Target, a DNA-binding protein: MERSRDWFDQAQGDLDHAKSDAERGFHEWSCFSSQQAAEKAVKAVFQRMGGEAWGHSVADLLAELSRHRPVPKDLHDAALELDKAYIPTRNPNAHPSGSPRTRYTQEEASRLINHADKTVRFCADLLA

Starting minibinder: SLSIEEKEAVARKYMQIREVLIEAEEIVENSSDILSEEEQKELLTMLDDLEQAALEAARAMRSQ

This is the structural model for those sequences.
């Protein structure tokens, strides 16, 4: 049995979940999984560098990474969108009572999957 | 023998547990006045492992 799971393998798994959930019409789950994929991919880079990174904001993680490695601006912009799918004070499972909450569409899920894919690829290049 | 709706409801409960764990992480991160760096890292590692376990349980419930 594996005694630990590397952050990058988890990121790839989360990206697979994002794609599968979008195909099944579970757009909120897809957007959540996209943010998780990007978050874990960046944490994998920090672990390779001998550091640790905590927190769930992809934008904050990339801002800290940029102090050590060049990070393209479009990835930072993508992270801001991904972080909207991960607002801890909002319940993505909120019941449908008509309360004010954001619902995700297929187009939004596809866009966030693309954002996560670009972030994961960037991190993979840094880990190579 | 759970219905699709019952499985989804259980999965959402696991995700609610995950939200509470994230709130605990934020408290630990902001407690450097009473926790050493070693204590913070140890607690954050434990909370992160529990978060991942809750996510995996939610996903397993949704897949059957």

The site was largely helical. It presented the target's aromatic Trp7, Trp29 and Phe32 among polar residues such as Gln10, Asp14, Gln36 and Lys40, bordered by loops carrying Phe26, Trp54, His56 and Tyr86. The binder met it with two helices. All structures and binding outcomes here were computed, with no affinity measurements behind them.

## Variant 1: position 52

With tryptophan in place of the binder's Gln52, predicted binding dropped sharply. On the second helix, glutamine had rested against the target's Gln10 and hydrogen-bonded to its Lys40. The variant could not be placed reliably, perhaps because a bulky ring suited this polar spot poorly. The starting design remained the current lead.

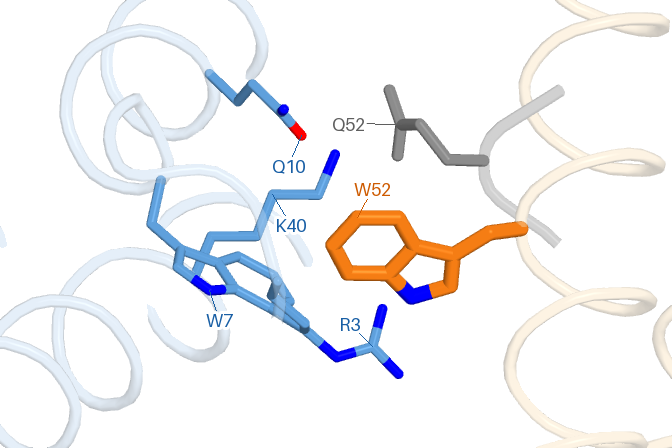
Tryptophan in place of Gln52 near the target's Trp7, Gln10 and Lys40, with the old side chain gray, the new one orange and target residues blue. These views use one predicted model apiece and draw its polar contacts as dashes; a bond that most other predictions lack is treated as absent in the text.

## Variant 2: position 48

For this binder, glutamate in place of Asp48 was predicted to help binding. On the second helix, aspartate had touched only the target's Trp7. Glutamate, one methylene longer, also reached the target's Trp54 and formed salt bridges with its Arg3 and Lys43. The extra reach probably explained the gain, and this variant became the current lead.

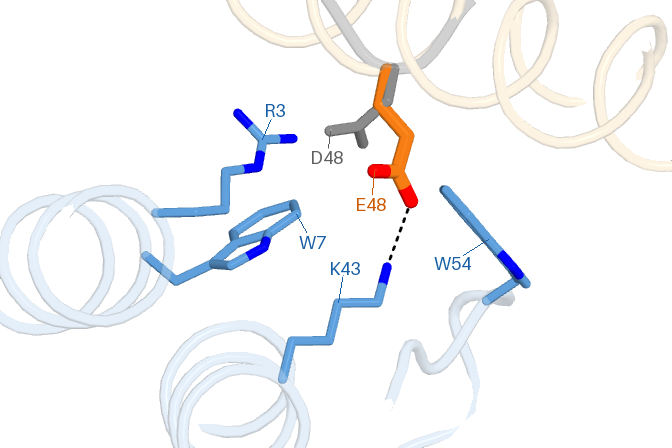
Glutamate in place of Asp48, with the target's Arg3, Trp7, Lys43 and Trp54.

## Variant 3: positions 15 and 63

Phenylalanine in place of Met15, together with alanine in place of Ser63, gave a computed gain. Like methionine, Phe15 lay against the target's Trp29 and Phe32, where a rigid ring plausibly fitted better. Its first-helix neighbors Ala11 and Tyr14 gained contact with that tryptophan, and the binder's Glu8 paired with the target's Arg101. Position 63 made no lasting contact either way. Neither change was tested alone, and both were carried forward.

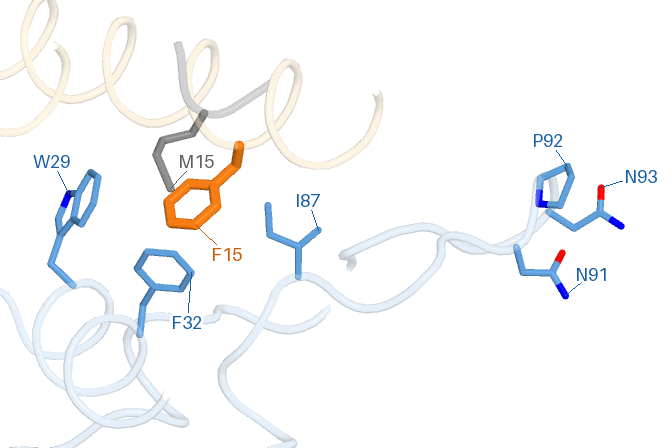
Phenylalanine in place of Met15, with target residues including Trp29 and Phe32.

## Variant 4: positions 14 and 62

Serine in place of Tyr14 and asparagine in place of Arg62 were predicted to disfavor complex formation strongly. Serine lost the tyrosine's packing on the target's Trp29 and Phe32. Asn62, late in the second helix, gave up a salt bridge to the target's Asp21 but gained contact with its Phe26 and a backbone hydrogen bond with its Arg24. The missing ring was a plausible cause, and the pair was discarded.

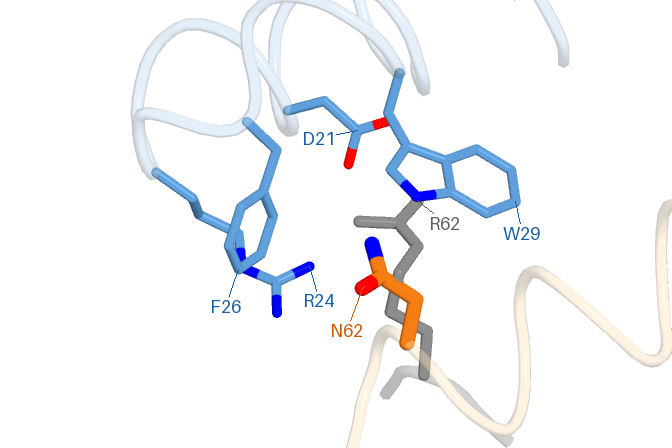
Asparagine in place of Arg62, with the target's Asp21, Arg24, Phe26 and Trp29.

## Variant 5: positions 18 and 55

With glutamate in place of Arg18 and lysine in place of Leu55, modelled engagement faded greatly. Arg18, on the first helix, had lain against the target's Phe32 and Ile87, and Leu55, on the second, against its Trp29. No dependable complex emerged. The new charges may have been poorly tolerated beside these nonpolar groups, and neither was kept.

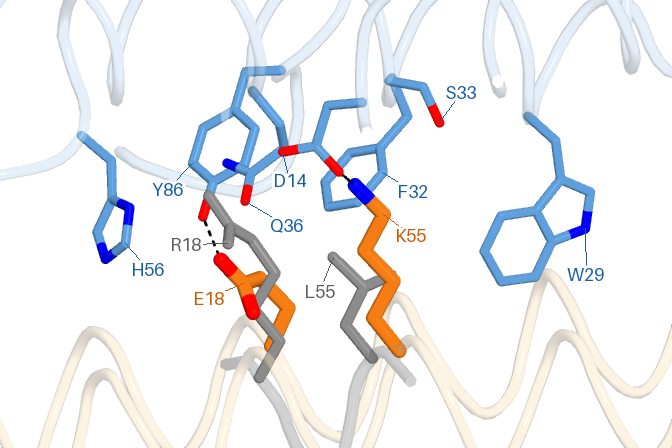
Glutamate in place of Arg18 and lysine in place of Leu55, with target residues including Trp29, Phe32 and Gln36.

## Variant 6: position 18

With phenylalanine in place of Arg18, the modelled complex seemed far more loosely bound. The ring kept contact with the target's Phe32 but not its Ile87, while the binder's Ala11 and Tyr14 came away from the aromatic patch. The change apparently disturbed neighboring packing, and the current lead stood.

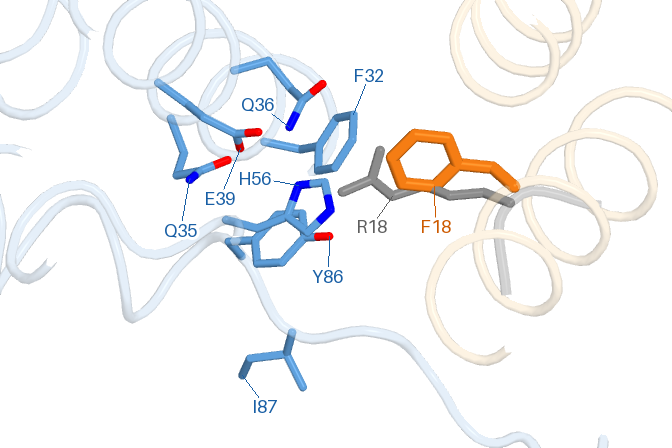
Phenylalanine in place of Arg18, with target residues including Phe32, Gln36 and Ile87.

## Variant 7: positions 8 and 48

Glutamine in place of Glu8 and asparagine in place of Glu48 lowered predicted binding. Gln8 lost the salt bridge to the target's Arg101. Asn48 still touched the target's Trp54 but no longer its Arg3 or Trp7. Lost charge or shorter reach could have been responsible, and both glutamates stayed.

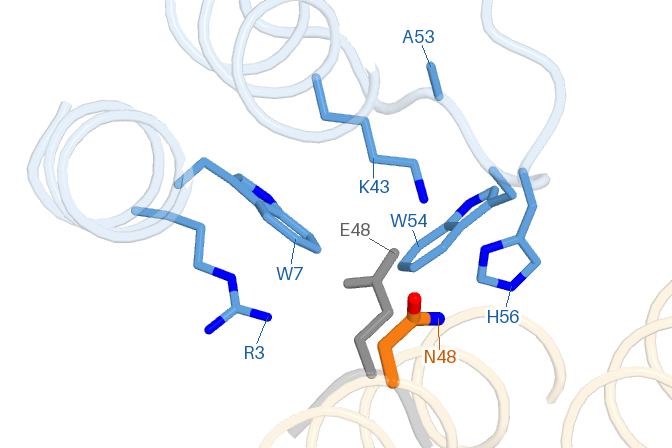
Asparagine in place of Glu48, with target residues including Arg3, Trp7 and Trp54.

## Variant 8: position 26

Methionine in place of Glu26 was essentially binding-neutral in the model. Neither side chain at this first-helix position held a contact with the target, which probably explained the indifference. The change was not retained.

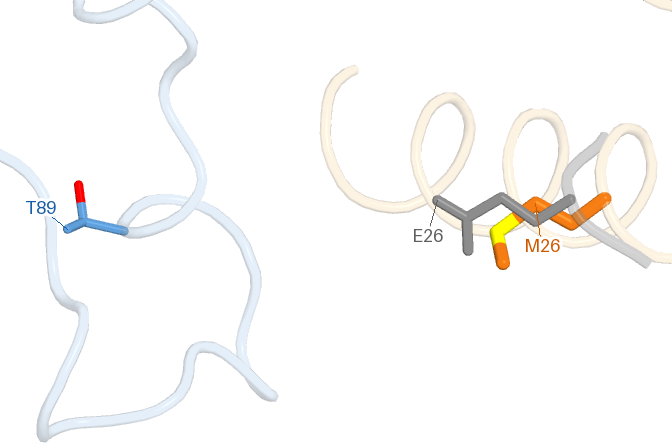
Methionine in place of Glu26, with the target's Thr89.

## Variant 9: positions 52 and 62

Tryptophan in place of Gln52, with tyrosine in place of Arg62, gave a large computed loss. Trp52 lay against the target's Trp7, Gln10 and Lys40, but the hydrogen bond to that lysine was gone. Tyr62 traded the salt bridge with the target's Asp21 for packing on its Phe26. Given the first variant, Trp52 was the likelier cause. The current lead was unchanged.

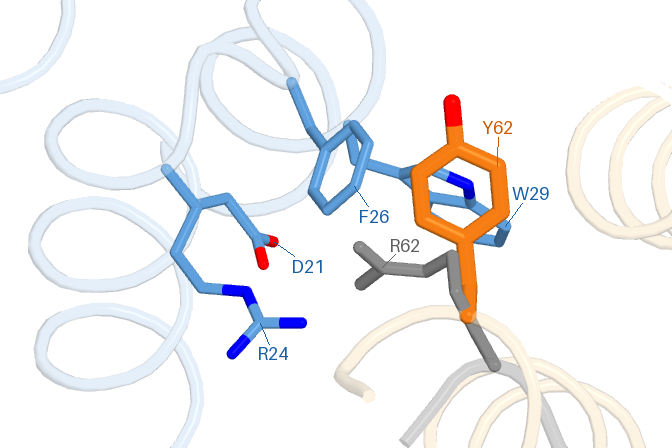
Tyrosine in place of Arg62, with the target's Asp21, Arg24, Phe26 and Trp29.

## Variant 10: positions 18 and 41

Tyrosine in place of Arg18 and arginine in place of Lys41 were expected to disfavor complex formation heavily. Tyr18 touched the target's Phe32 and hydrogen-bonded to its Gln36, and Arg41, on the second helix, preserved the salt bridge to its Glu52. However, the binder's Ala11 and Tyr14 lost the target's Trp29, and Glu8 lost its salt bridge. These indirect losses may have dominated, and the pair was set aside.

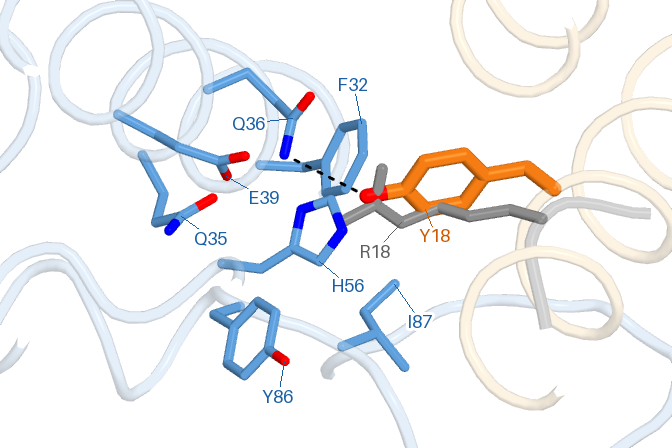
Tyrosine in place of Arg18, with target residues including Phe32, Gln36 and His56.

## Variant 11: positions 14 and 18

With arginine in place of Tyr14 and phenylalanine in place of Arg18, predicted engagement weakened greatly. Arg14 found no stable partner where tyrosine had covered the target's Trp29 and Phe32, and Phe18 touched only the latter. Phe18 had already fared badly alone, so the cost of Arg14 was uncertain. Neither was adopted.

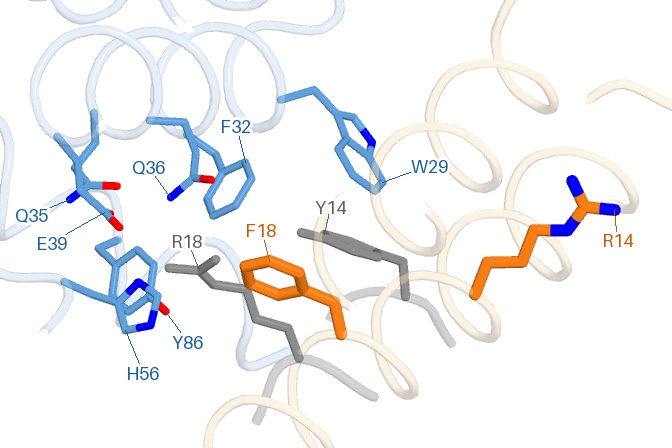
Arginine in place of Tyr14 and phenylalanine in place of Arg18, with target residues including Trp29 and Phe32.

## Variant 12: position 52

With leucine in place of Gln52, the computed complex seemed much looser. Leucine only grazed the target's Gln10 and Lys40 and could form no side-chain hydrogen bond. Together with the tryptophan variants, this suggested a need for the polar amide, and glutamine stayed.

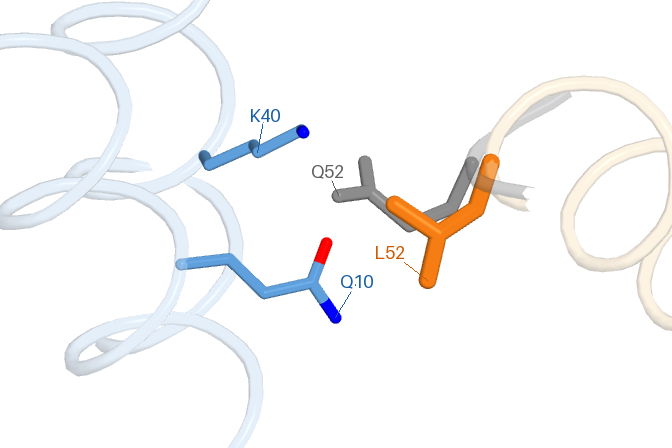
Leucine in place of Gln52, with the target's Gln10 and Lys40.

## Variant 13: position 11

Threonine in place of Ala11 raised predicted binding. It kept alanine's packing on the target's Trp29 and added a hydrogen bond to it, as a small hydroxyl-bearing side chain can. This apparently outweighed the loss of the salt bridge from the binder's Glu8, and the variant became the current lead.

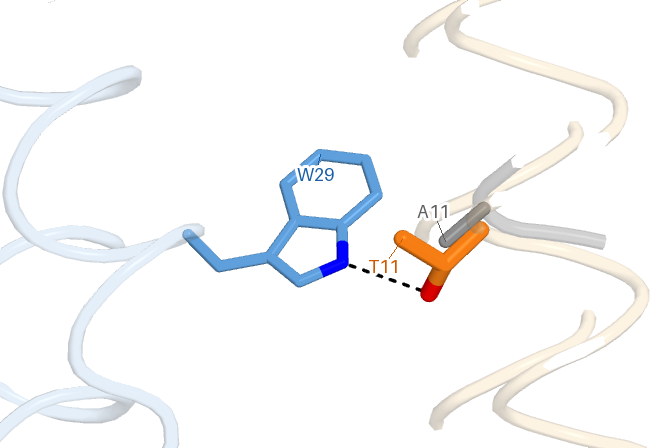
Threonine in place of Ala11, with the target's Trp29.

## Variant 14: positions 18 and 62

Tyrosine in place of Arg18 and methionine in place of Arg62 helped binding in the model. Arg18 had touched the target's Phe32 and hydrogen-bonded to its Tyr86 backbone. Tyr18 packed on both residues and hydrogen-bonded to the target's Gln36 and His56. Met62 surrendered the salt bridge to the target's Asp21, but lay against its Phe26 and Trp29 and made a backbone hydrogen bond with its Arg24.

Both changes were carried forward. Since Tyr18 had been part of a large predicted loss earlier, its value may have depended on the accompanying Thr11 or Met62.

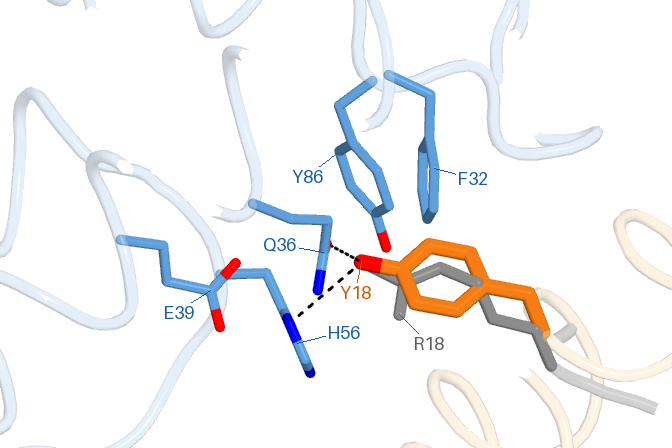
Tyrosine in place of Arg18, with the target's Phe32, Gln36, Glu39, His56 and Tyr86.

## Variant 15: positions 22 and 41

Alanine in place of Ile22, with arginine in place of Lys41, gave a roughly neutral prediction. On the first helix, alanine retained little of isoleucine's contact with the target's His56. Arg41 reproduced lysine's contacts with the target's Glu52 and Trp54. Both changes seemed tolerated, but neither was kept.

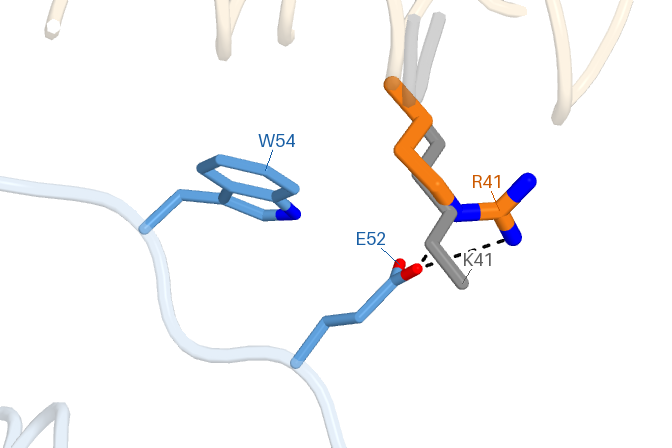
Arginine in place of Lys41, with the target's Glu52 and Trp54.

## Variant 16: position 48

Lysine in place of Glu48 was predicted to leave complex formation about the same. Lysine still lay against the target's Trp7 but lost its Trp54 and the salt bridges to its Arg3 and Lys43. The contacts did not explain this tolerance, though length may have mattered more than charge. Glutamate was retained.

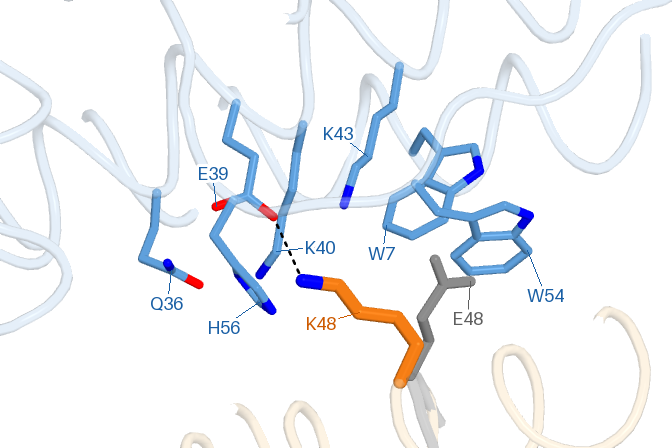
Lysine in place of Glu48, with target residues including Trp7, Lys43 and Trp54.

## Variant 17: positions 14 and 59

With leucine in place of Tyr14 and lysine in place of Arg59, modelled engagement fell steeply. Tyr14 had covered the target's Trp29 and Phe32. Arg59, on the second helix, had paired with the target's Asp14, packed on its His17 and hydrogen-bonded to its Ser33, a network that lysine's single amino group might struggle to match. No reliable arrangement was found, either change could have been responsible, and both were dropped.

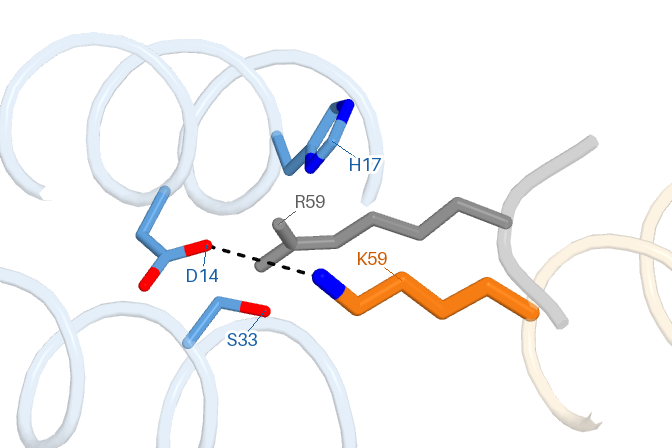
Lysine in place of Arg59, with the target's Asp14, His17 and Ser33.

## The resulting design

The best design overall was variant 14: SLSIEEKEAVTRKYFQIYEVLIEAEEIVENSSDILSEEEQKELLTMLEDLEQAALEAARAMMAQ

It differed from the start by Thr11, Phe15, Tyr18, Glu48, Met62 and Ala63. Its predicted binding was far better, and its interface was modelled with confidence.

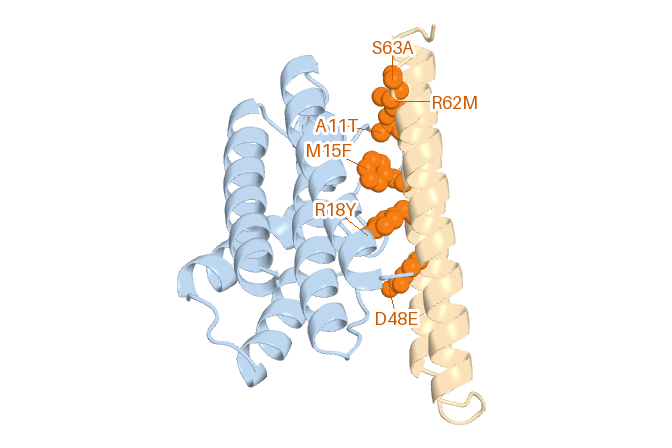
The final complex, with the target pale blue, the binder pale orange and the side chains that differ from the start as orange spheres.

## What the target wanted

The predictions favored covering the target's Trp29 and Phe32 with the binder's Tyr14 and Phe15, supported by Leu55, with a small hydrogen-bonding threonine at position 11. In that setting they favored the pairing of Tyr18, whose hydroxyl could reach the target's Gln36 and His56, with a flexible, nonpolar Met62 beside the target's Phe26.

On the polar surface, they favored glutamine at binder position 52, facing the target's Lys40, and a long side chain at position 48, beside its Trp7. Arg59, facing the target's Asp14, was best left in place, although it was never changed alone. Binder positions 22, 26 and 41 appeared more forgiving.

The predictions argued against leucine or tryptophan at binder position 52, phenylalanine at 18, and the combination of Glu18 with Lys55. Every variant that replaced Tyr14 also fared much worse, though always alongside another change. Above all, the models tended to favor changes that preserved the existing packing around the target's Trp29.